The target was a pyridoxamine 5'-phosphate oxidase N-terminal domain-containing protein from Solirubrobacter.

Target sequence: MTSLRDLADESFVSLTTFRRSGEGVPTTVWVTADPDGDGLVVMTIDGSGKVKRVRGNPRVTLRPCGRLGKVDDDAPTVEATARVGAFTDRIEQAFKDAYGAEYHVIRGVERLTSDKQRVALHLTAA

Starting nanobody, numbered sequentially along the chain: EVQLQASGGGLVQPGGSLRLSCAASGITYRINVMSWYRQAPGKQREVVATITNDGRTNYQDSVEGRFTISRDMAKNTVYLQMNSLKPEDTAVYFCNAANLEDYALNYWGQGTQVTVSS

Predicted structure:
Amino acid sequence: MTSLRDLADESFVSLTTFRRSGEGVPTTVWVTADPDGDGLVVMTIDGSGKVKRVRGNPRVTLRPCGRLGKVDDDAPTVEATARVGAFTDRIEQAFKDAYGAEYHVIRGVERLTSDKQRVALHLTAA
Amino acid sequence: EVQLQASGGGLVQPGGSLRLSCAASGITYRINVMSWYRQAPGKQREVVATITNDGRTNYQDSVEGRFTISRDMAKNTVYLQMNSLKPEDTAVYFCNAANLEDYALNYWGQGTQVTVSS
């Protein structure tokens, strides 16, 4: 049995968020252990589809995946609850520690190009 | 699969110009930004210029006014016109394709060497 926290070491996770209709929408995300709790944290931007869906329905599922979102047939499915929160310095440091140089590269493009605020999704066991 | 091929590097004198090209194949609708990065010897790789799907461009301060990023949507090709080149622009230049909302979706091309020297 795979717990939510077991996914903290995955490079990529397929995070499914749900439309009002109940339709699941998978997106590939980075994850790391939540420095402020027992679960995981996902970084994203305010106004993204996944953030809008979480605000309407906090129920999510997670499956380990590859960078392109490929999920193996036998990959576990973990149920969780998501809450939108601020992208704090502690959370940023956690992602720097987990993703190293790739974090700085992606952040560079974002800072130069985007005017949207980063937010965090805090994931806890359902 | 997204593939990026950067070309156009070379040796040039200070004050000279080069035009880099980055041909992309396999681009998906989820890619919404293309970028040029550079890495000088002993330095971290740094973003130089970006262009979004809607054509908005942004530049690192040190190159603004000298470099121009552009693209040909029909050819899926991004360009970096580099004018008024200085020795400090010497680096390997890389192109990158990414999704600004989905950090896992980013792809790199092979680098092309730019050398600015007398």
């Amino acid at each position: 049995m795979t717990s939510l926290r077991d996914l903290a070491d995955e490079s990529f996770v397929s995070l499914t968020t749900f439309r009002r209709s109940g339709e699941g929408v998978p997106t590939t995300v980075w994850v790391t252990a939540d420095p402020d709790g027992d679960g995981l944290v996902v970084m994203t931007i305010d106004g993204s589809g996944k953030v809008k869906r979480v605000r309407g329905n906090p129920r999510v599922t997670l499956r380990p995946c590859g960078r392109l979102g490929k999920v193996d047939d036998d990959a576990p499915t973990v149920e969780a609850t998501a809450r939108v929160g601020a992208f704090t310095d502690r959370i940023e440091q956690a992602f720097k520690d987990a993703y190293g140089a790739e974090y700085h590269v992606i952040r560079g493009v974002e800072r130069l190009t985007s005017d949207k605020q980063r937010v965090a999704l805090h994931l806890t066991a359902a | 699969e997204v593939q990026l091929q950067a070309s156009g590097g070379g040796l040039v004198q200070p004050g000279g110009s080069l035009r880099l090209s980055c041909a992309a194949s396999g681009i998906t609708y989820r890619i919404n930004v293309m970028s040029w990065y550079r890495q000088a010897p002993g330095k971290q790789r740094e973003v130089v210029a970006t262009i979004t799907n809607d054509g908005r461009t942004n530049y690192q301060d040190s190159v603004e006014g000298r470099f121009t990023i552009s693209r040909d949507m029909a050819k899926n090709t991004v360009y970096l016109q580099m004018n008024s080149l200085k020795p400090e622009d010497t680096a390997v230049y890389f192109c990158n394709a990414a999704n600004l909302e989905d950090y896992a979706l980013n792809y790199w091309g092979q680098g092309t060497q730019v050398t600015v020297s007398s």

All structures and outcomes here are computed predictions, and none has been checked by experiment.

The first design carried T50L/R56F/A104H. In the starting nanobody, Thr50 and Arg56 of CDR2 hydrogen-bonded to target Thr113, and Thr50 also touched target Leu112. Ala104 of CDR3 lay against target Phe12 and Thr28, its backbone hydrogen-bonded to target Arg67. Predicted binding was far weaker, and no reliable pose emerged. Lost CDR2 hydrogen bonds or crowding at position 104 could have been responsible.

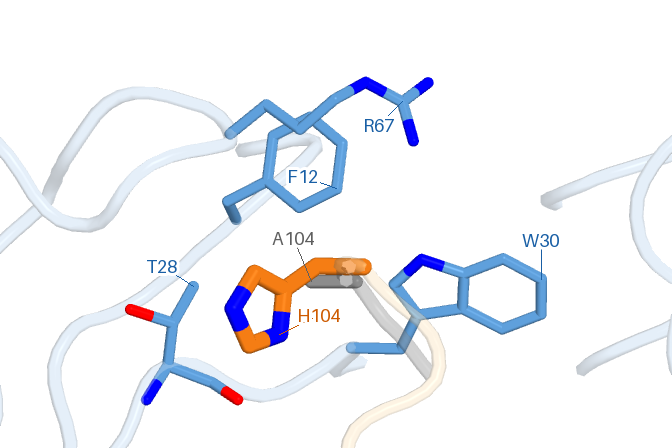
A104H beside target Phe12, Thr28, Trp30 and Arg67, with the old side chain gray, the new one orange and target residues blue. Here and below, any dashes link polar atoms that lie close in one sampled model; the discussion ignores those that don't recur across predictions.

T50M/L100V/A104E, also made from the starting nanobody, revisited two of those positions and shortened CDR3 Leu100, which touched target Val109, Glu110 and Thr113. Computed binding went down sharply. The binder could not be placed with confidence, so the cause was uncertain, although a charged glutamate seemed a poor match for the alanine's site against an aromatic ring.

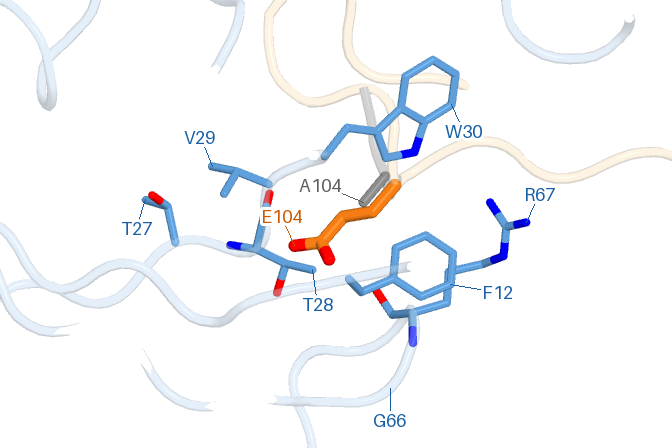
A104E, laid onto the parent's pose, near target Phe12, Thr28, Trp30 and Arg67.

R56Y/E101F/Y103N combined a replacement of Arg56 with two in CDR3. Glu101 had touched target Ile45 and Ser48, while Tyr103 had rested against target Trp30, Met43 and Ile106 and hydrogen-bonded to Glu110 and Arg118. The set was predicted to be severely damaging and gave no dependable pose. Asparagine may have left the tyrosine's site unfilled, but the other replacements could also have contributed.

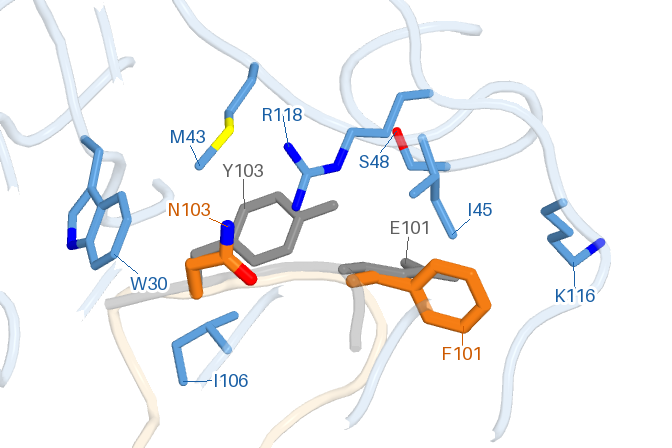
E101F/Y103N, laid onto the parent's pose, with target Trp30, Met43, Ile45, Ile106 and Arg118.

Next came N58K/A104P/N106S. Besides Ala104, this altered CDR2 Asn58, which touched target Leu112, and CDR3 Asn106, which hydrogen-bonded to target Glu102 and touched Ile106. The design was predicted to bind much more weakly. With no trustworthy pose to show why, the starting nanobody remained the parent.

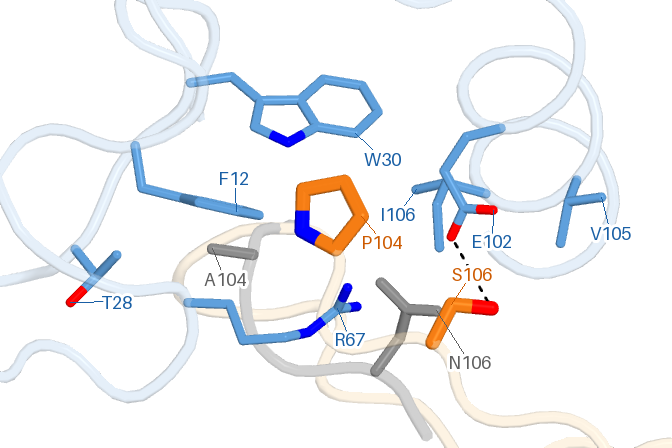
A104P/N106S with target Phe12, Thr28, Arg67, Glu102 and Ile106.

N106V alone replaced the asparagine facing Glu102 and Ile106 on the target helix. Predicted binding was stronger, and this design became the parent. Val106 gave up the Glu102 hydrogen bond but stayed against Ile106, and its backbone took over from Ala104 in bonding to target Arg67. Binder Tyr103 also gained contact with target Ile45. A compact nonpolar side chain probably suited the neighboring isoleucine better than an amide, which is costly to strip of water.

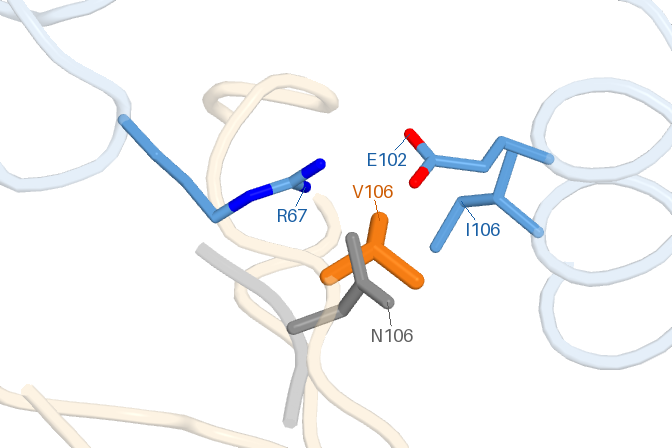
N106V with target Arg67, Glu102 and Ile106.

T50L/A104Y/Y107L followed. In the new parent, Thr50 touched target Val109 and Leu112 and hydrogen-bonded to Thr113, Ala104 met target Phe12, Thr28 and Val29, and CDR3 Tyr107 had no consistent partner. Computed binding went down steeply, leaving no credible pose. As with histidine and glutamate, tyrosine may have been too large for position 104, though each of those designs had also replaced Thr50.

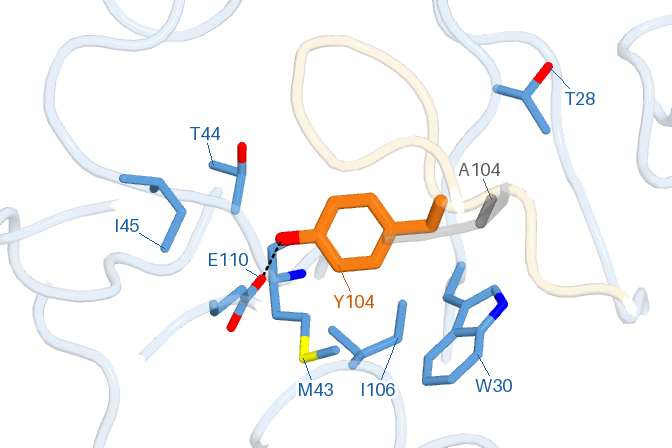
A104Y with target Thr28, Trp30, Met43 and Ile106.

A104P was then tried by itself, at the alanine next to target Phe12, Thr28 and Val29. The modelled interface deteriorated. Pro104 kept the first two contacts and exchanged Val29 for Trp30, while the backbone of binder Glu101 lost a hydrogen bond to target Thr44. Proline restricts backbone geometry and may have strained this arrangement of the loop.

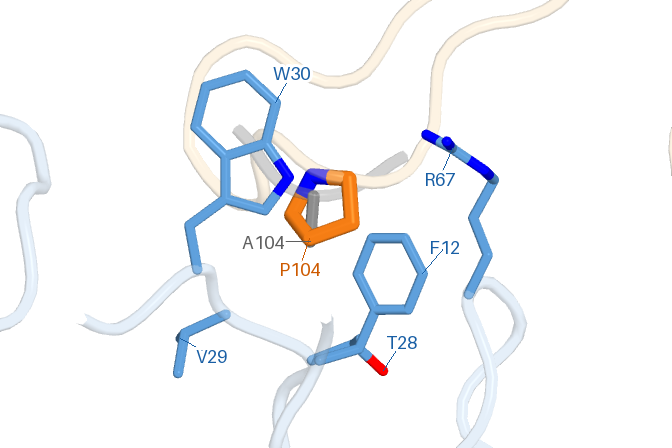
A104P among target Phe12, Thr28, Val29, Trp30 and Arg67.

R30S/Y103P/A104P paired that replacement with two others. CDR1 Arg30 had no lasting target contact, whereas Tyr103 touched target Met43, Thr44, Ile45, Ile106 and Arg118 and hydrogen-bonded to Glu110. This design was predicted to bind far more tightly and became the parent, with N106V retained.

The binder settled into a shifted pose. Pro103 now lay against target Phe12 and Thr28, Pro104 met target Trp30 and Ile106, and Ser30 only grazed target Leu68. Binder Glu101 gained a salt bridge to target Lys116, the Leu100 backbone bonded to target Arg118, and Thr52 reached target Thr113. In exchange, binder Thr50 lost its hold on target Leu112 and Thr113, and framework Val47 left target Gly108. The adjacent prolines may have stiffened CDR3 in a shape that presented their rings to the target's aromatic residues. Since A104P alone had been unfavorable, its effect appeared to depend on context, and no single replacement could be credited.

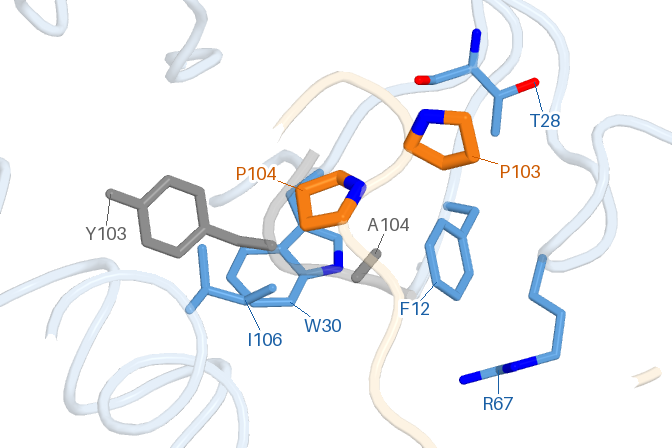
Y103P/A104P, with the old binder laid onto the new pose, beside target Phe12, Thr28, Trp30 and Ile106.

E101D/D102E/V106M changed side-chain lengths in CDR3. Glu101 touched target Ile45 and paired with Lys116, and Asp102 touched target Val29, hydrogen-bonded to Thr44 and paired with Lys50. Val106 sat against target Glu102, Val105 and Ile106. Predicted binding was much weaker. Both salt bridges survived, but Glu102 of the binder lost target Val29, and Met106 lost target Ile106. Preserving charge apparently was not enough without the same close fit.

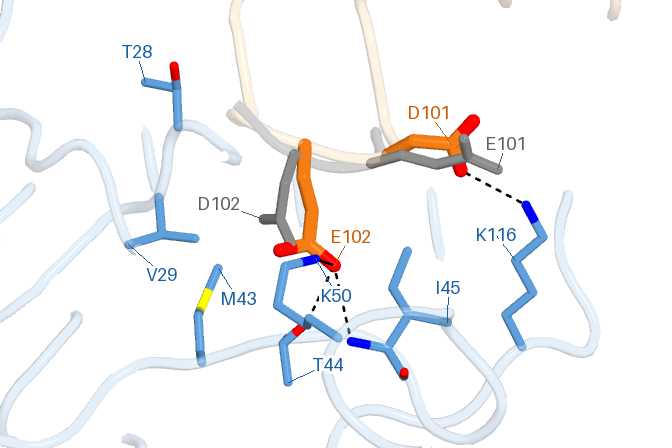
E101D/D102E with target Val29, Thr44, Ile45, Lys50 and Lys116.

N96G/L100V/L105I also fell within CDR3. Asn96 had brushed target Val105, Leu100 had covered target Ile106, Val109 and Glu110, and Leu105 had touched target Phe12 and Arg67. The modelled interface deteriorated greatly. Val100 no longer reached Ile106, Ile105 lost Phe12, and binder Asp102 packed less closely with target Lys50. New contacts from framework Arg45 and Val47 did not compensate. Side chains that branch near the backbone probably lacked leucine's reach.

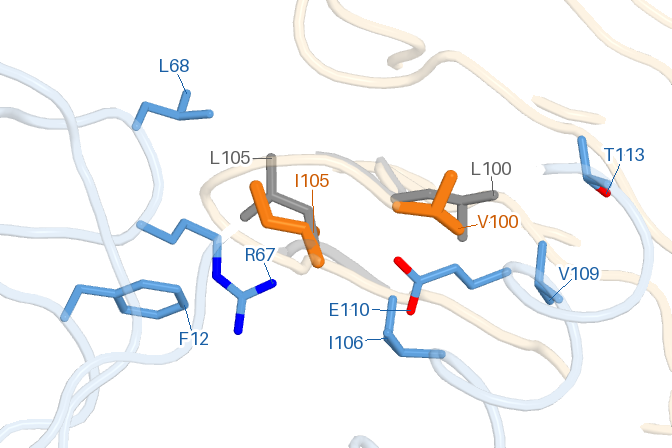
L100V/L105I with target Phe12, Arg67, Ile106, Val109 and Glu110.

S35K/T50I/P103N altered Ser35 and Thr50, both in only light contact with the target helix around Val109, and Pro103, which lay on target Phe12 and Thr28. The combination was predicted to be highly damaging, and no pose was convincing. A lysine near nonpolar Val109 and the loss of proline's rigidity were both plausible causes.

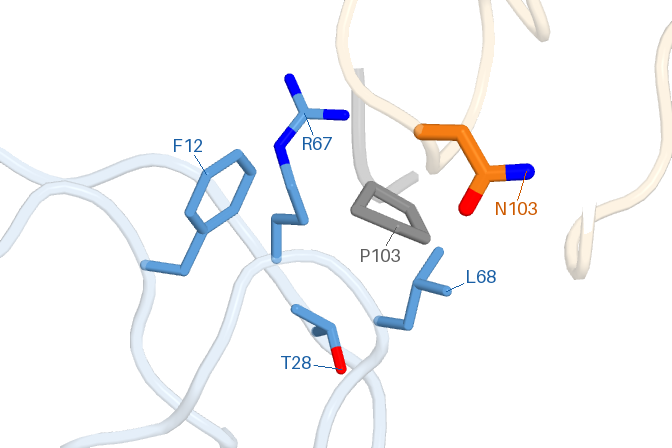
P103N, laid onto the parent's pose, near target Phe12, Thr28, Arg67 and Leu68.

V106I added one carbon to the side chain facing target Glu102, Val105 and Ile106. Computed binding went down. The isoleucine kept the same partners, and binder Asp102 gained packing against target Thr44, so the contacts did not explain the decline. Room at position 106 may have been limited.

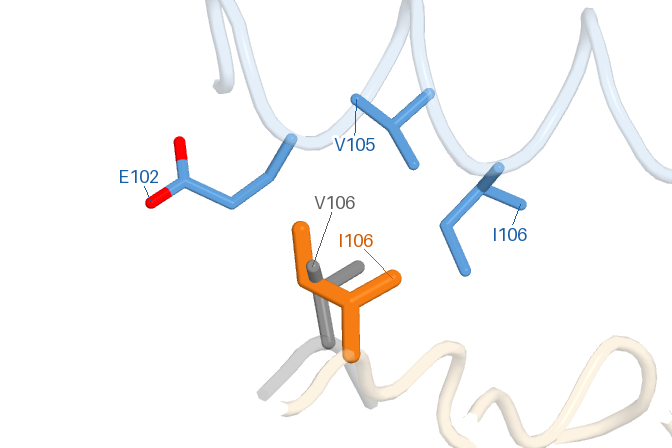
V106I against target Glu102, Val105 and Ile106.

E101K/D102E/V106T changed the acids paired with target Lys116 and Lys50, together with the valine on the target helix. The design was predicted to bind far more weakly. Lys101 made no persistent contact, and binder Leu100 lost target Ile106 and its bond to Arg118. The new glutamate still paired with Lys50, and the Thr106 backbone bonded to target Arg67. Reversing the charge opposite Lys116 was a likely contributor, though it was not tested alone.

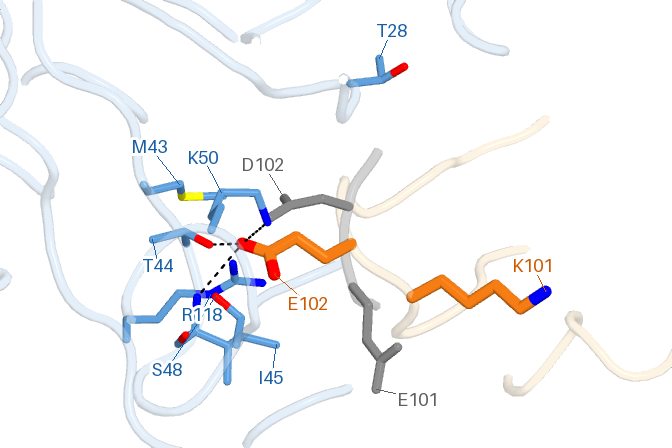
E101K/D102E with target Thr44, Ile45, Lys50 and Arg118.

In CDR2, T50Y/R56S/N58Q replaced the lightly engaged Thr50 along with Arg56 and Asn58, which hydrogen-bonded to the target backbone at Thr113 and Leu112, respectively. Predicted binding was far weaker. Tyr50 lay against target Gly108, Val109 and Leu112, but Ser56 was out of contact and Gln58 touched Leu112 without bonding. CDR3 contacts also rearranged, with Leu100 losing its bond to target Arg118. The added packing seemingly could not offset the missing hydrogen bonds.

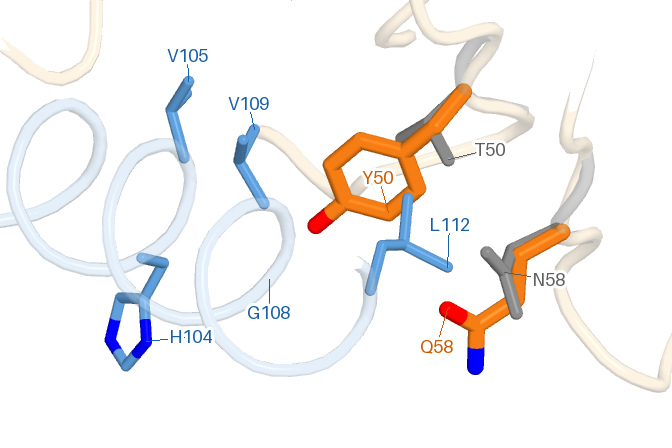
T50Y/N58Q, with the old binder laid onto the new pose, near target Gly108, Val109 and Leu112.

L100I/P103Y/L105V changed the leucine on target Ile106, Val109 and Glu110, plus both CDR3 residues touching target Phe12. Computed binding went down by a wide margin, and the binder's placement became uncertain. Restoring Tyr103 beside Pro104 recreated an earlier unfavorable pairing, although replacing the leucines may have mattered as much.

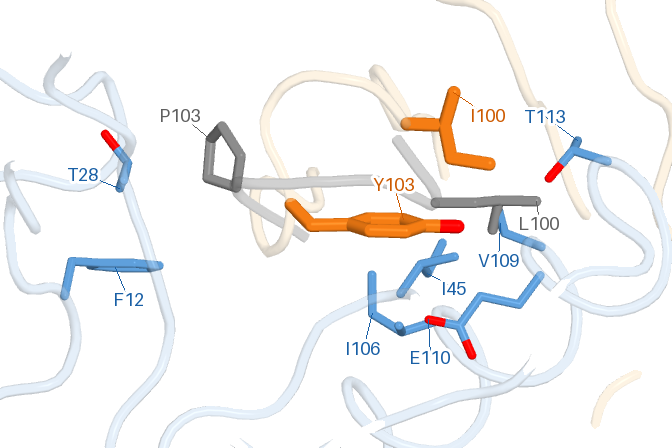
L100I/P103Y with target Phe12, Thr28, Ile106, Val109 and Glu110.

S30I/D54G/V106A involved Ser30, which skimmed target Leu68, CDR2 Asp54, which had no stable contact, and Val106 on the target helix. The replacements were predicted to be tolerated, with little net change, and the parent was kept. Ile30 and Gly54 stayed peripheral, Ala106 touched the helix only lightly, and binder Asp102 gained packing against target Thr44. Position 106 seemed to accept shrinking more readily than growth, unless the other replacements masked a loss.

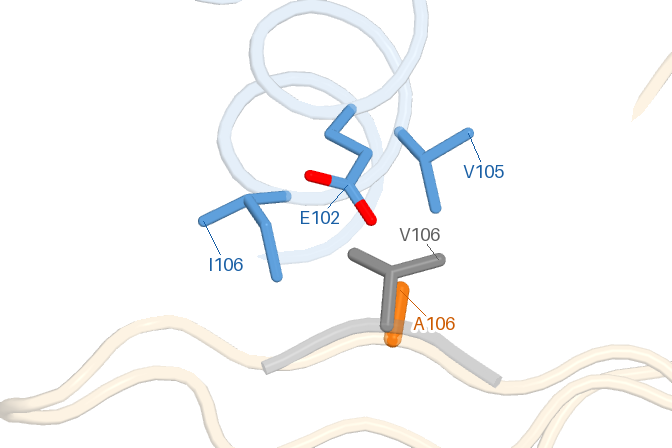
V106A facing target Glu102, Val105 and Ile106.

The best design overall carried R30S/Y103P/A104P/N106V. It had a confidently modelled interface and was predicted to bind far more tightly than the starting nanobody.

Final sequence: EVQLQASGGGLVQPGGSLRLSCAASGITYSINVMSWYRQAPGKQREVVATITNDGRTNYQDSVEGRFTISRDMAKNTVYLQMNSLKPEDTAVYFCNAANLEDPPLVYWGQGTQVTVSS

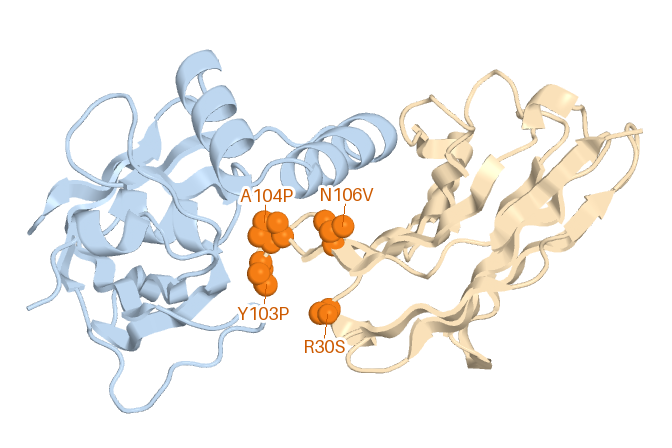
The final complex, with the target pale blue, the binder pale orange and side chains that differ from the start as orange spheres.

The predictions favored an interface carried mainly by CDR3. Its nonpolar part comprised Leu100 on the target helix, Pro103 and Pro104 together against target Phe12, Thr28, Trp30 and Ile106, and Leu105 against target Phe12 and Arg67. Position 106 did best with a small nonpolar residue, valine or possibly alanine. Binder Glu101 and Asp102 supplied acids of suitable length for target Lys116 and Lys50, while Arg56 and Asn58 in CDR2 hydrogen-bonded to the target backbone at Thr113 and Leu112.

The predictions disfavored enlarging position 106 and introducing Pro104 by itself. On the less certain evidence of combined replacements, they also argued against larger residues at binder positions 50 and 104 (proline at 104 aside), valine or isoleucine in place of the CDR3 leucines, resizing or reversing the acids, and giving up the CDR2 hydrogen bonds to the target backbone.